Designing a nanobody against a Paenibacillus DNA-binding protein

A tryptophan on a helix, with acidic and nonpolar neighbours, marks the binding site on the target, a sigma factor-like helix-turn-helix DNA-binding protein from Paenibacillus.

Target sequence: MHSAINSAGLTDRQTEAIAWVYGVDLTQERAAAIMGVLRQTVAKLADEAVDKIAAVYQRWDYGEVTCEYSETSQQAA

Starting nanobody: QVQLVESGGRLVQTGGSLRLSCAASGDTDYIVIMGWFRQAPGKEREFVAAISWSSGRTYYADSVAGRFTISRDNAKNTVALQMNSLKPEDTAIYYCAAVVWLRDGRLAPYWGQGTQVTVSS

Predicted structure:
């Protein structure tokens, strides 16, 4: 999981937004007040962060399947 | 797992100053944000100040902006809150908080046990 986060390429602002909303479980309005931005900006940052993380998980799923095929070939050998 | 230990809360007079400290230990390599919340009797816990671990950006509640300063103590995973020009309405239990990426990829909050700050008139 830490590798997925590192691979996602989150900006500092995207990371901070999800830390407030998903980490502390604040409303977007409270997170926006803390960050000094509009609620809509927090929503956008959080959505972008989630999308980036999800894209990395999809790549990892393909990589895991590839690794399983490789491991199976080695065992058959 | 992260453990947070606050220190520095005490009784001070209106107009006085106080410095709170919070040290994080344990799995601290993936701290995202550390900061302070406070809760007065009969009130909801409210945000006070925070500092981003990656950017160094600081955040303050409007009620404390210009009076309180949060800082990070170099590579020790410690934050401090310098509180100046204290008012009776600053009286509360002050909680250190950290948001950490866990090894399984979840973001999790950790909270200290709190330190009492009392500002007398």
């Amino acid at each position: 999981m830490h590798s997925a986060i590192n691979s996602a390429g989150l900006t500092d602002r995207q990371t901070e937004a999800i830390a407030w909303v998903y980490g502390v479980d604040l409303t977007q309005e409270r997170a926006a007040a803390i960050m000094g931005v509009l609620r809509q900006t927090v929503a956008k940052l959080a959505d972008e962060a989630v999308d980036k993380i999800a894209a990395v998980y999809q790549r990892w799923d393909y990589g895991e399947v590839t690794c399983e095929y490789s491991e199976t070939s080695q065992q058959a050998a | 797992q992260v453990q947070l230990v606050e220190s520095g809360g005490r009784l001070v007079q209106t107009g006085g100053s106080l410095r709170l400290s919070c040290a994080a230990s344990g799995d601290t390599d993936y701290i995202v944000i550390m900061g302070w919340f406070r809760q007065a009797p009969g009130k909801e816990r409210e945000f006070v100040a925070a500092i981003s671990w990656s950017s160094g950006r600081t955040y303050y509640a409007d009620s404390v902006a210009g009076r309180f300063t949060i800082s990070r103590d170099n590579a020790k995973n410690t934050v401090a809150l310098q509180m100046n020009s204290l008012k009776p309405e600053d009286t509360a239990i002050y909680y250190c908080a950290a948001v950490v990426w866990l090894r399984d990829g979840r973001l999790a909050p950790y909270w200290g046990q709190g330190t009492q700050v009392t500002v007398s008139s």

All structures and binding outcomes here are computational estimates, and none has been measured. Numbering is sequential along each chain, and residues belong to the nanobody unless assigned to the target. Each candidate is built on and compared with the current lead, initially the starting nanobody.

Problem. State whether Y59V+V99L is favourable or unfavourable for binding.

Solution. It is predicted to be strongly unfavourable. Tyr59 in CDR2 hydrogen-bonds to target Arg13 and Glu16 and rests against target Ile34 and Met35, while Val99 in CDR3 meets target Ala19 and Gly23. The candidate cannot be placed reliably, so lost reach at 59 and crowding at 99 are only possibilities.

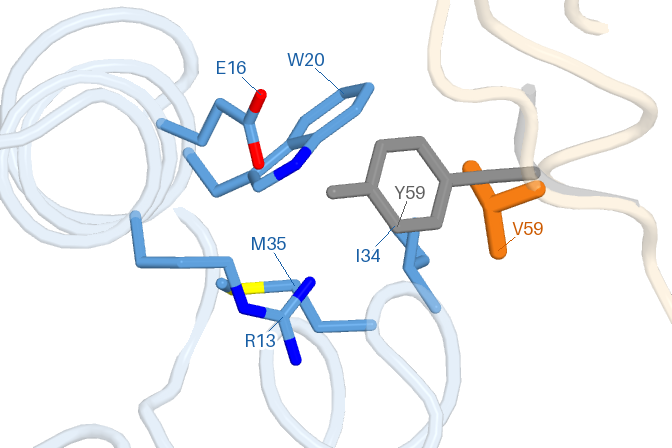
Y59V is overlaid on the lead's pose, old side chain gray and new orange, with target Arg13, Glu16, Trp20, Ile34 and Met35 in blue. The close-ups each come from a single predicted structure, whose polar contacts are dashed; a bond that most other predictions lack is treated as absent in the text.

Problem. Does I33L+R57N make the binder–target association less stable?

Solution. No, the modelled association becomes more stable, and this becomes the current lead. In CDR1, Leu33 keeps isoleucine's contacts with target Ala19 and Trp20 but leaves target Glu16. In CDR2, Asn57 gives up a salt bridge to that glutamate but removes a positive charge near target Arg13. Either better nonpolar fit or reduced repulsion could be responsible.

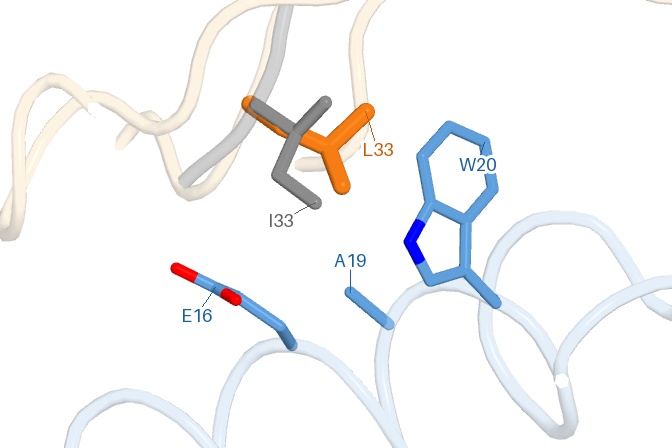
I33L is shown with target Glu16, Ala19 and Trp20.

Problem. Predict the outcome of L33Q+A108N on complex formation with the target.

Solution. Complex formation is predicted to be strongly disfavoured. Gln33 still meets target Ala19 and Trp20, but its amide probably suits them poorly, and Val32 and Phe37 lose their contacts with that patch. Asn108 in CDR3, like alanine, only grazes target Gly23, though it may contribute.

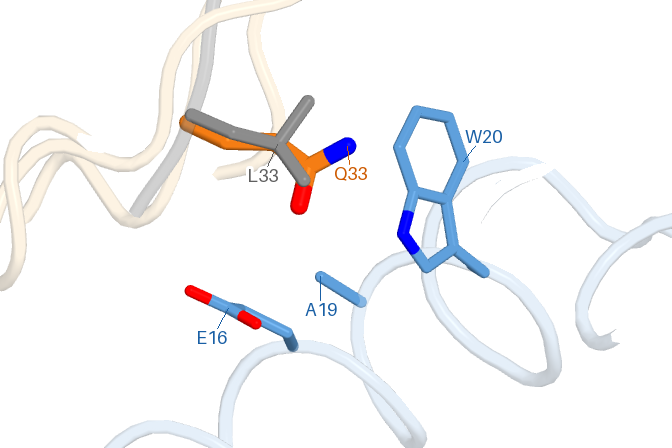
L33Q is shown with target Glu16, Ala19 and Trp20.

Problem. State whether P109R is favourable or unfavourable for binding.

Solution. It is predicted to be very unfavourable. Pro109 in CDR3 lies against target Gly23. Arginine adds packing and a backbone hydrogen bond at target Val24, but framework residues Phe37 and Glu44 lose target Trp20 and Arg30, respectively. Proline's rigidity may matter more than the added contacts.

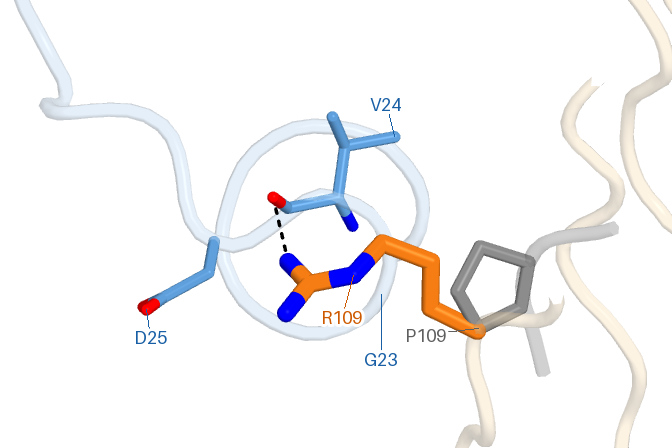
P109R is shown with target Gly23, Val24 and Asp25.

Problem. Does S52A make the association less stable?

Solution. No, computed stability is about the same, so the current lead keeps serine. Alanine at this CDR2 position loses a hydrogen bond to target Glu16 but still touches it, suggesting that the bond is dispensable.

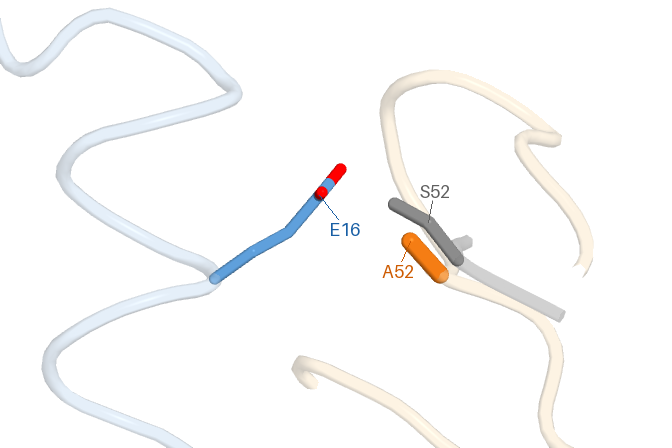
S52A is shown with target Glu16.

Problem. Predict the outcome of V32Y+S52Y on complex formation.

Solution. It is predicted to be heavily disfavoured. Val32 in CDR1 touches target Ala19, and Ser52 sits against target Glu16. Aromatic rings may not fit these spaces, but no dependable binding geometry emerges to check this.

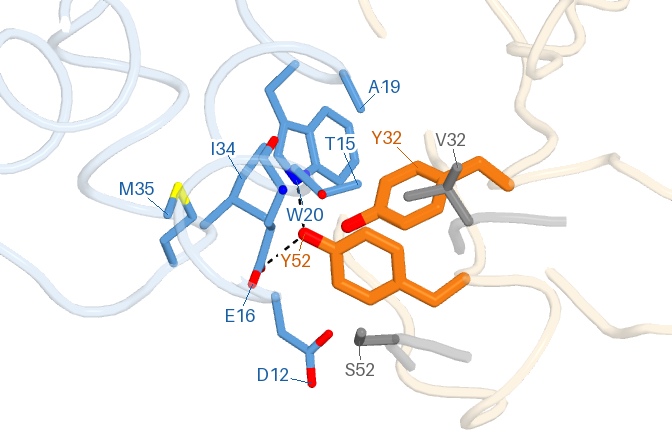
V32Y+S52Y is shown with target Asp12, Thr15, Glu16, Ala19 and Trp20.

Problem. State whether Y30L+Y59T is favourable or unfavourable for binding.

Solution. The prediction is strongly unfavourable. The mutations remove the CDR1 ring lying against target His2 and the CDR2 ring spanning target Glu16, Ile34 and Met35. Threonine is probably too short for that span, although the new contacts are uncertain and either mutation could be responsible.

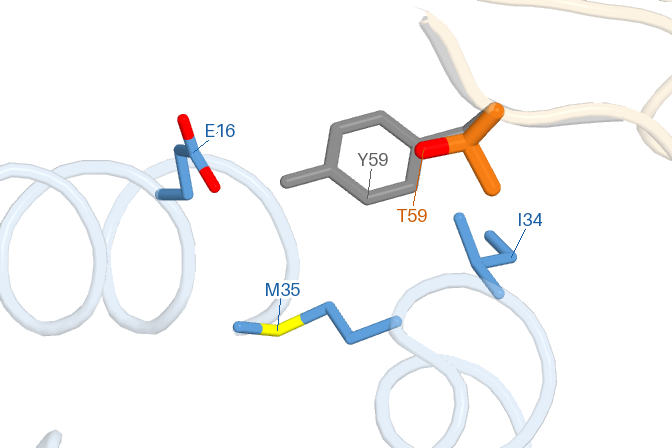
Y59T is overlaid on the lead's pose beside target Glu16, Ile34 and Met35.

Problem. Does V32S make the association less stable?

Solution. Yes, it is predicted to become much less stable. Valine packs against target Ala19, whereas serine only brushes target Thr15 and Ala19. Ser54 also loses its hydrogen bond to target Asp12. Position 32 appears to need some nonpolar bulk.

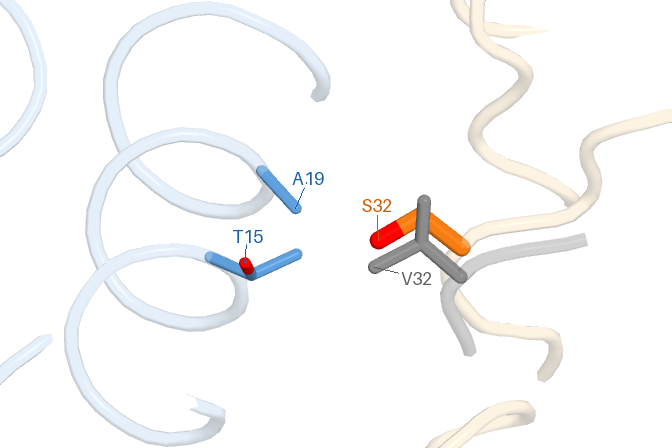
V32S is shown with target Thr15 and Ala19.

Problem. Predict the outcome of S54G+R103P on complex formation.

Solution. Complex formation is predicted to be favoured, and both mutations enter the current lead. Gly54 in CDR2 gives up the hydrogen bond to target Asp12, while Pro103 in CDR3 keeps arginine's contact with target His2. Trp101 gains target Leu10 and Asp104 gains a backbone hydrogen bond with target Tyr57, although the Glu44 salt bridge to target Arg30 disappears. Proline may hold CDR3 in a useful shape.

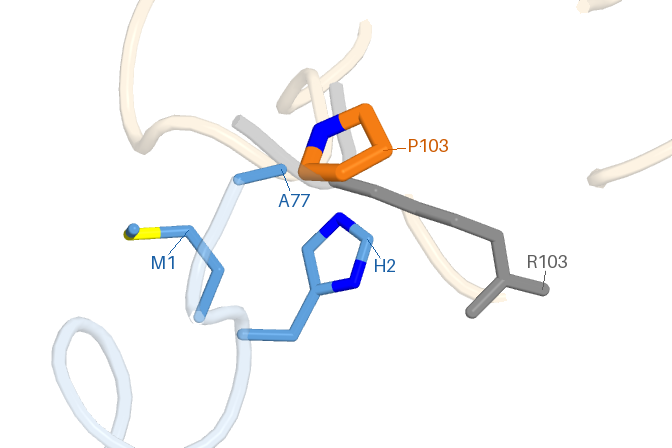
R103P is shown with target Met1, His2 and Ala77.

Problem. State whether L33R is favourable or unfavourable for binding.

Solution. It is predicted to be highly unfavourable. Leucine's place against target Ala19 and Trp20 is probably a costly one in which to bury a long, charged side chain. The candidate has no reliable placement to confirm this.

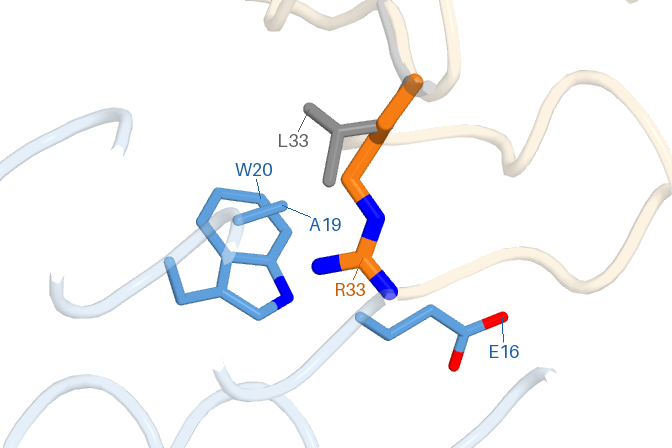
L33R is overlaid on the lead's pose beside target Glu16, Ala19 and Trp20.

Problem. Does P103Q make the association less stable?

Solution. Yes, the modelled association becomes less stable. Glutamine still meets target His2, but Trp101 loses target Leu10 and Asp104 loses its bond with target Tyr57. This fits the idea that proline positions its neighbours.

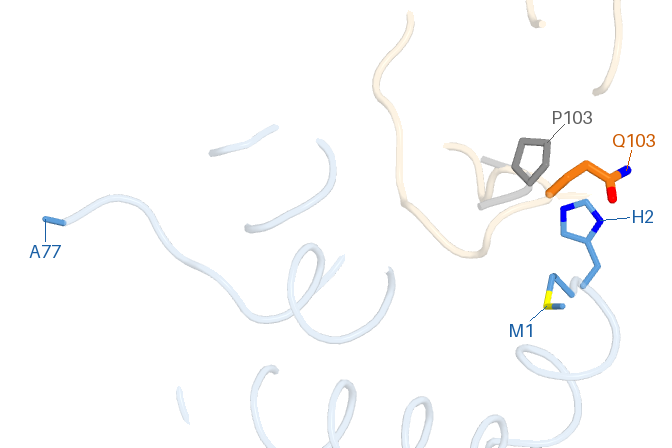
P103Q is shown with target Met1, His2 and Ala77.

Problem. Predict the outcome of S52N on complex formation.

Solution. It is predicted to be strongly disfavoured. Asparagine hydrogen-bonds to target Glu16 just as serine does, but nearby Ser55 loses its own bond to that glutamate. The larger side chain may disturb how CDR2 surrounds it.

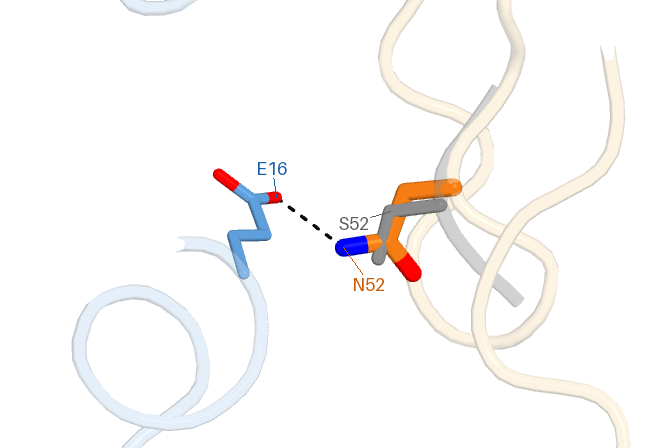
S52N is shown with target Glu16.

Problem. State whether P103G is favourable or unfavourable for binding.

Solution. The prediction is very unfavourable. Glycine loses proline's packing against target His2 and scarcely reaches target Met1. Losing that contact while also loosening the loop could explain why it fares worse than glutamine.

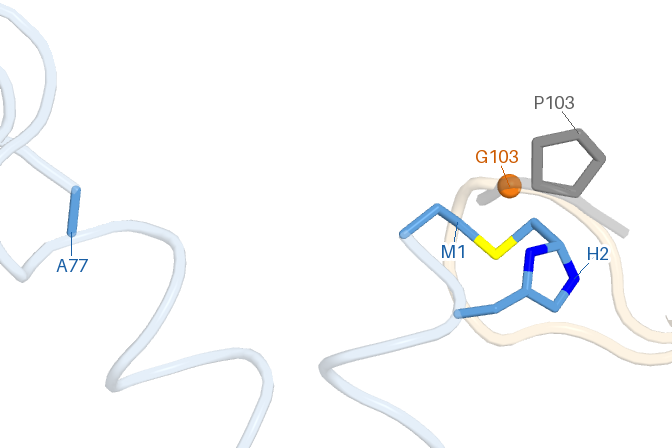
P103G is shown with target Met1, His2 and Ala77.

Problem. Does L33F+Y59F make the association less stable?

Solution. Yes, computed stability falls. Phe33 retains target Ala19 and Trp20, while Phe59 gains target Trp20 but lacks the hydroxyl that bonds to target Glu16. Asn57 picks up a bond to that glutamate, yet Val32, Phe37 and Ser52 lose packing. Either the missing hydroxyl or extra bulk at 33 could account for the decline.

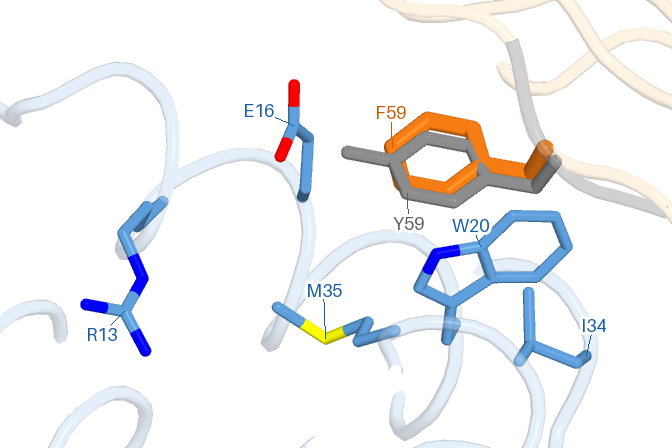
Y59F is shown with target Arg13, Glu16, Trp20, Ile34 and Met35.

Problem. Predict the outcome of A50G+S52R on complex formation.

Solution. It is predicted to be heavily disfavoured. Arg52 trades the hydrogen bond to target Glu16 for a salt bridge to target Asp12. Gly50 in CDR2 loses most of alanine's contact with target Trp20, and Phe37 also leaves that ring. The new charge pair apparently cannot offset the lost packing.

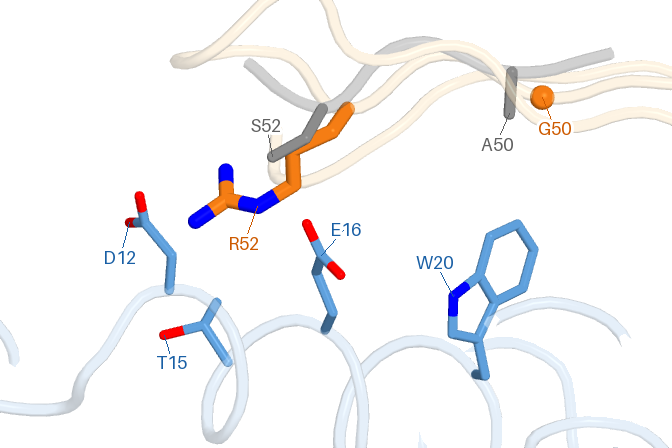
A50G+S52R is shown with target Asp12, Thr15, Glu16 and Trp20.

Problem. State whether S52A, now alongside Gly54 and Pro103, is favourable or unfavourable for binding.

Solution. It is predicted to be favourable and joins the current lead. Alanine again keeps the packing against target Glu16 without the hydrogen bond, while Ser55 and Tyr59 still bond to that glutamate. The contacts do not explain why a previously neutral mutation now helps.

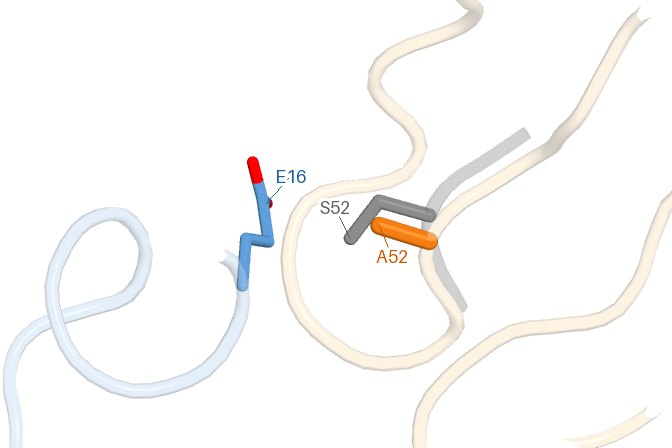
S52A is shown with target Glu16.

Problem. Does Y30Q+V99L make the association less stable?

Solution. Yes, it is expected to become far less stable. Gln30 removes the ring beside target His2, and Leu99 adds bulk where valine meets target Ala19 and Gly23. No trustworthy complex emerges, and the two effects cannot be separated.

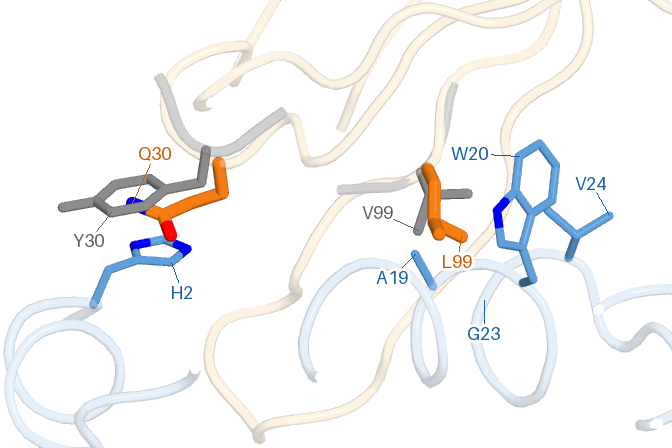
Y30Q+V99L is overlaid on the lead's pose beside target His2, Ala19, Trp20, Gly23 and Val24.

Problem. Predict the outcome of L102R+P109Q on complex formation.

Solution. It is predicted to be strongly disfavoured. Leu102 in CDR3 only skims target His2, while Pro109 rests on target Gly23. The new arrangement is uncertain. Losing proline may again be costly, but Arg102 could also contribute.

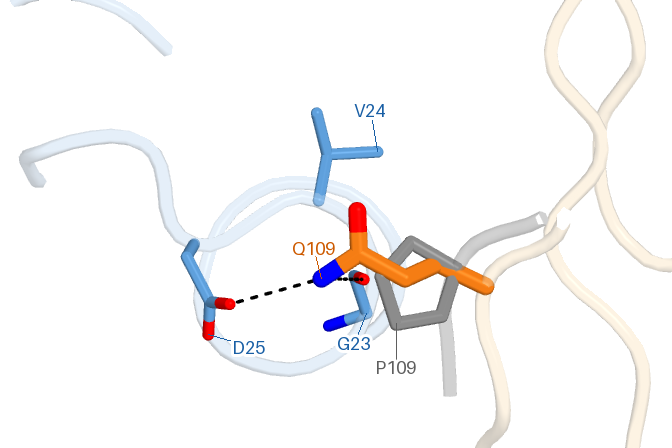
P109Q is shown with target Gly23, Val24 and Asp25.

The best design overall carries I33L+S52A+S54G+R57N+R103P. It is predicted to bind far better than the starting nanobody, with moderate confidence in its modelled interface.

Final sequence: QVQLVESGGRLVQTGGSLRLSCAASGDTDYIVLMGWFRQAPGKEREFVAAIAWGSGNTYYADSVAGRFTISRDNAKNTVALQMNSLKPEDTAIYYCAAVVWLPDGRLAPYWGQGTQVTVSS

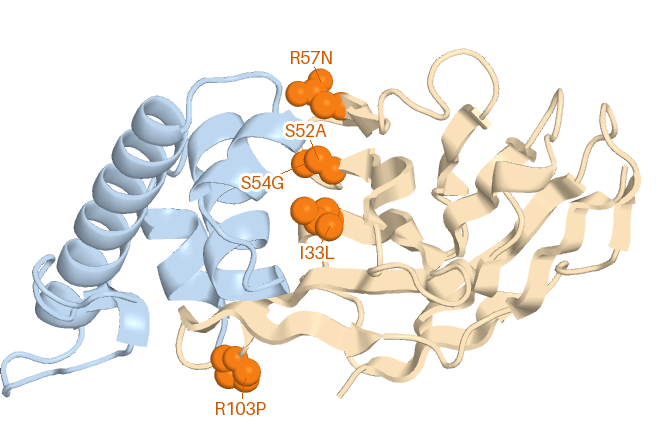
The final complex shows the target in pale blue and the nanobody in pale orange, with mutated side chains as orange spheres.

The predictions favour nonpolar cover for target Ala19 and Trp20, supplied by Leu33, Phe47, Ala50 and Val99, with Val32 alongside on target Thr15. Around target Glu16, they favour a small residue at 52, with hydroxyls from Ser55 and Tyr59. In CDR3, Trp101 lies against target Ile5, Leu10, Ile18 and Ile53, and proline is preferred at both 103 and 109.

The predictions argue against charge at 33, serine at 32 and larger side chains at 52, and against trading packing for a new polar contact. Tyr30, Ala50, Tyr59 and Val99 also seem worth keeping, although that evidence comes only from paired mutations.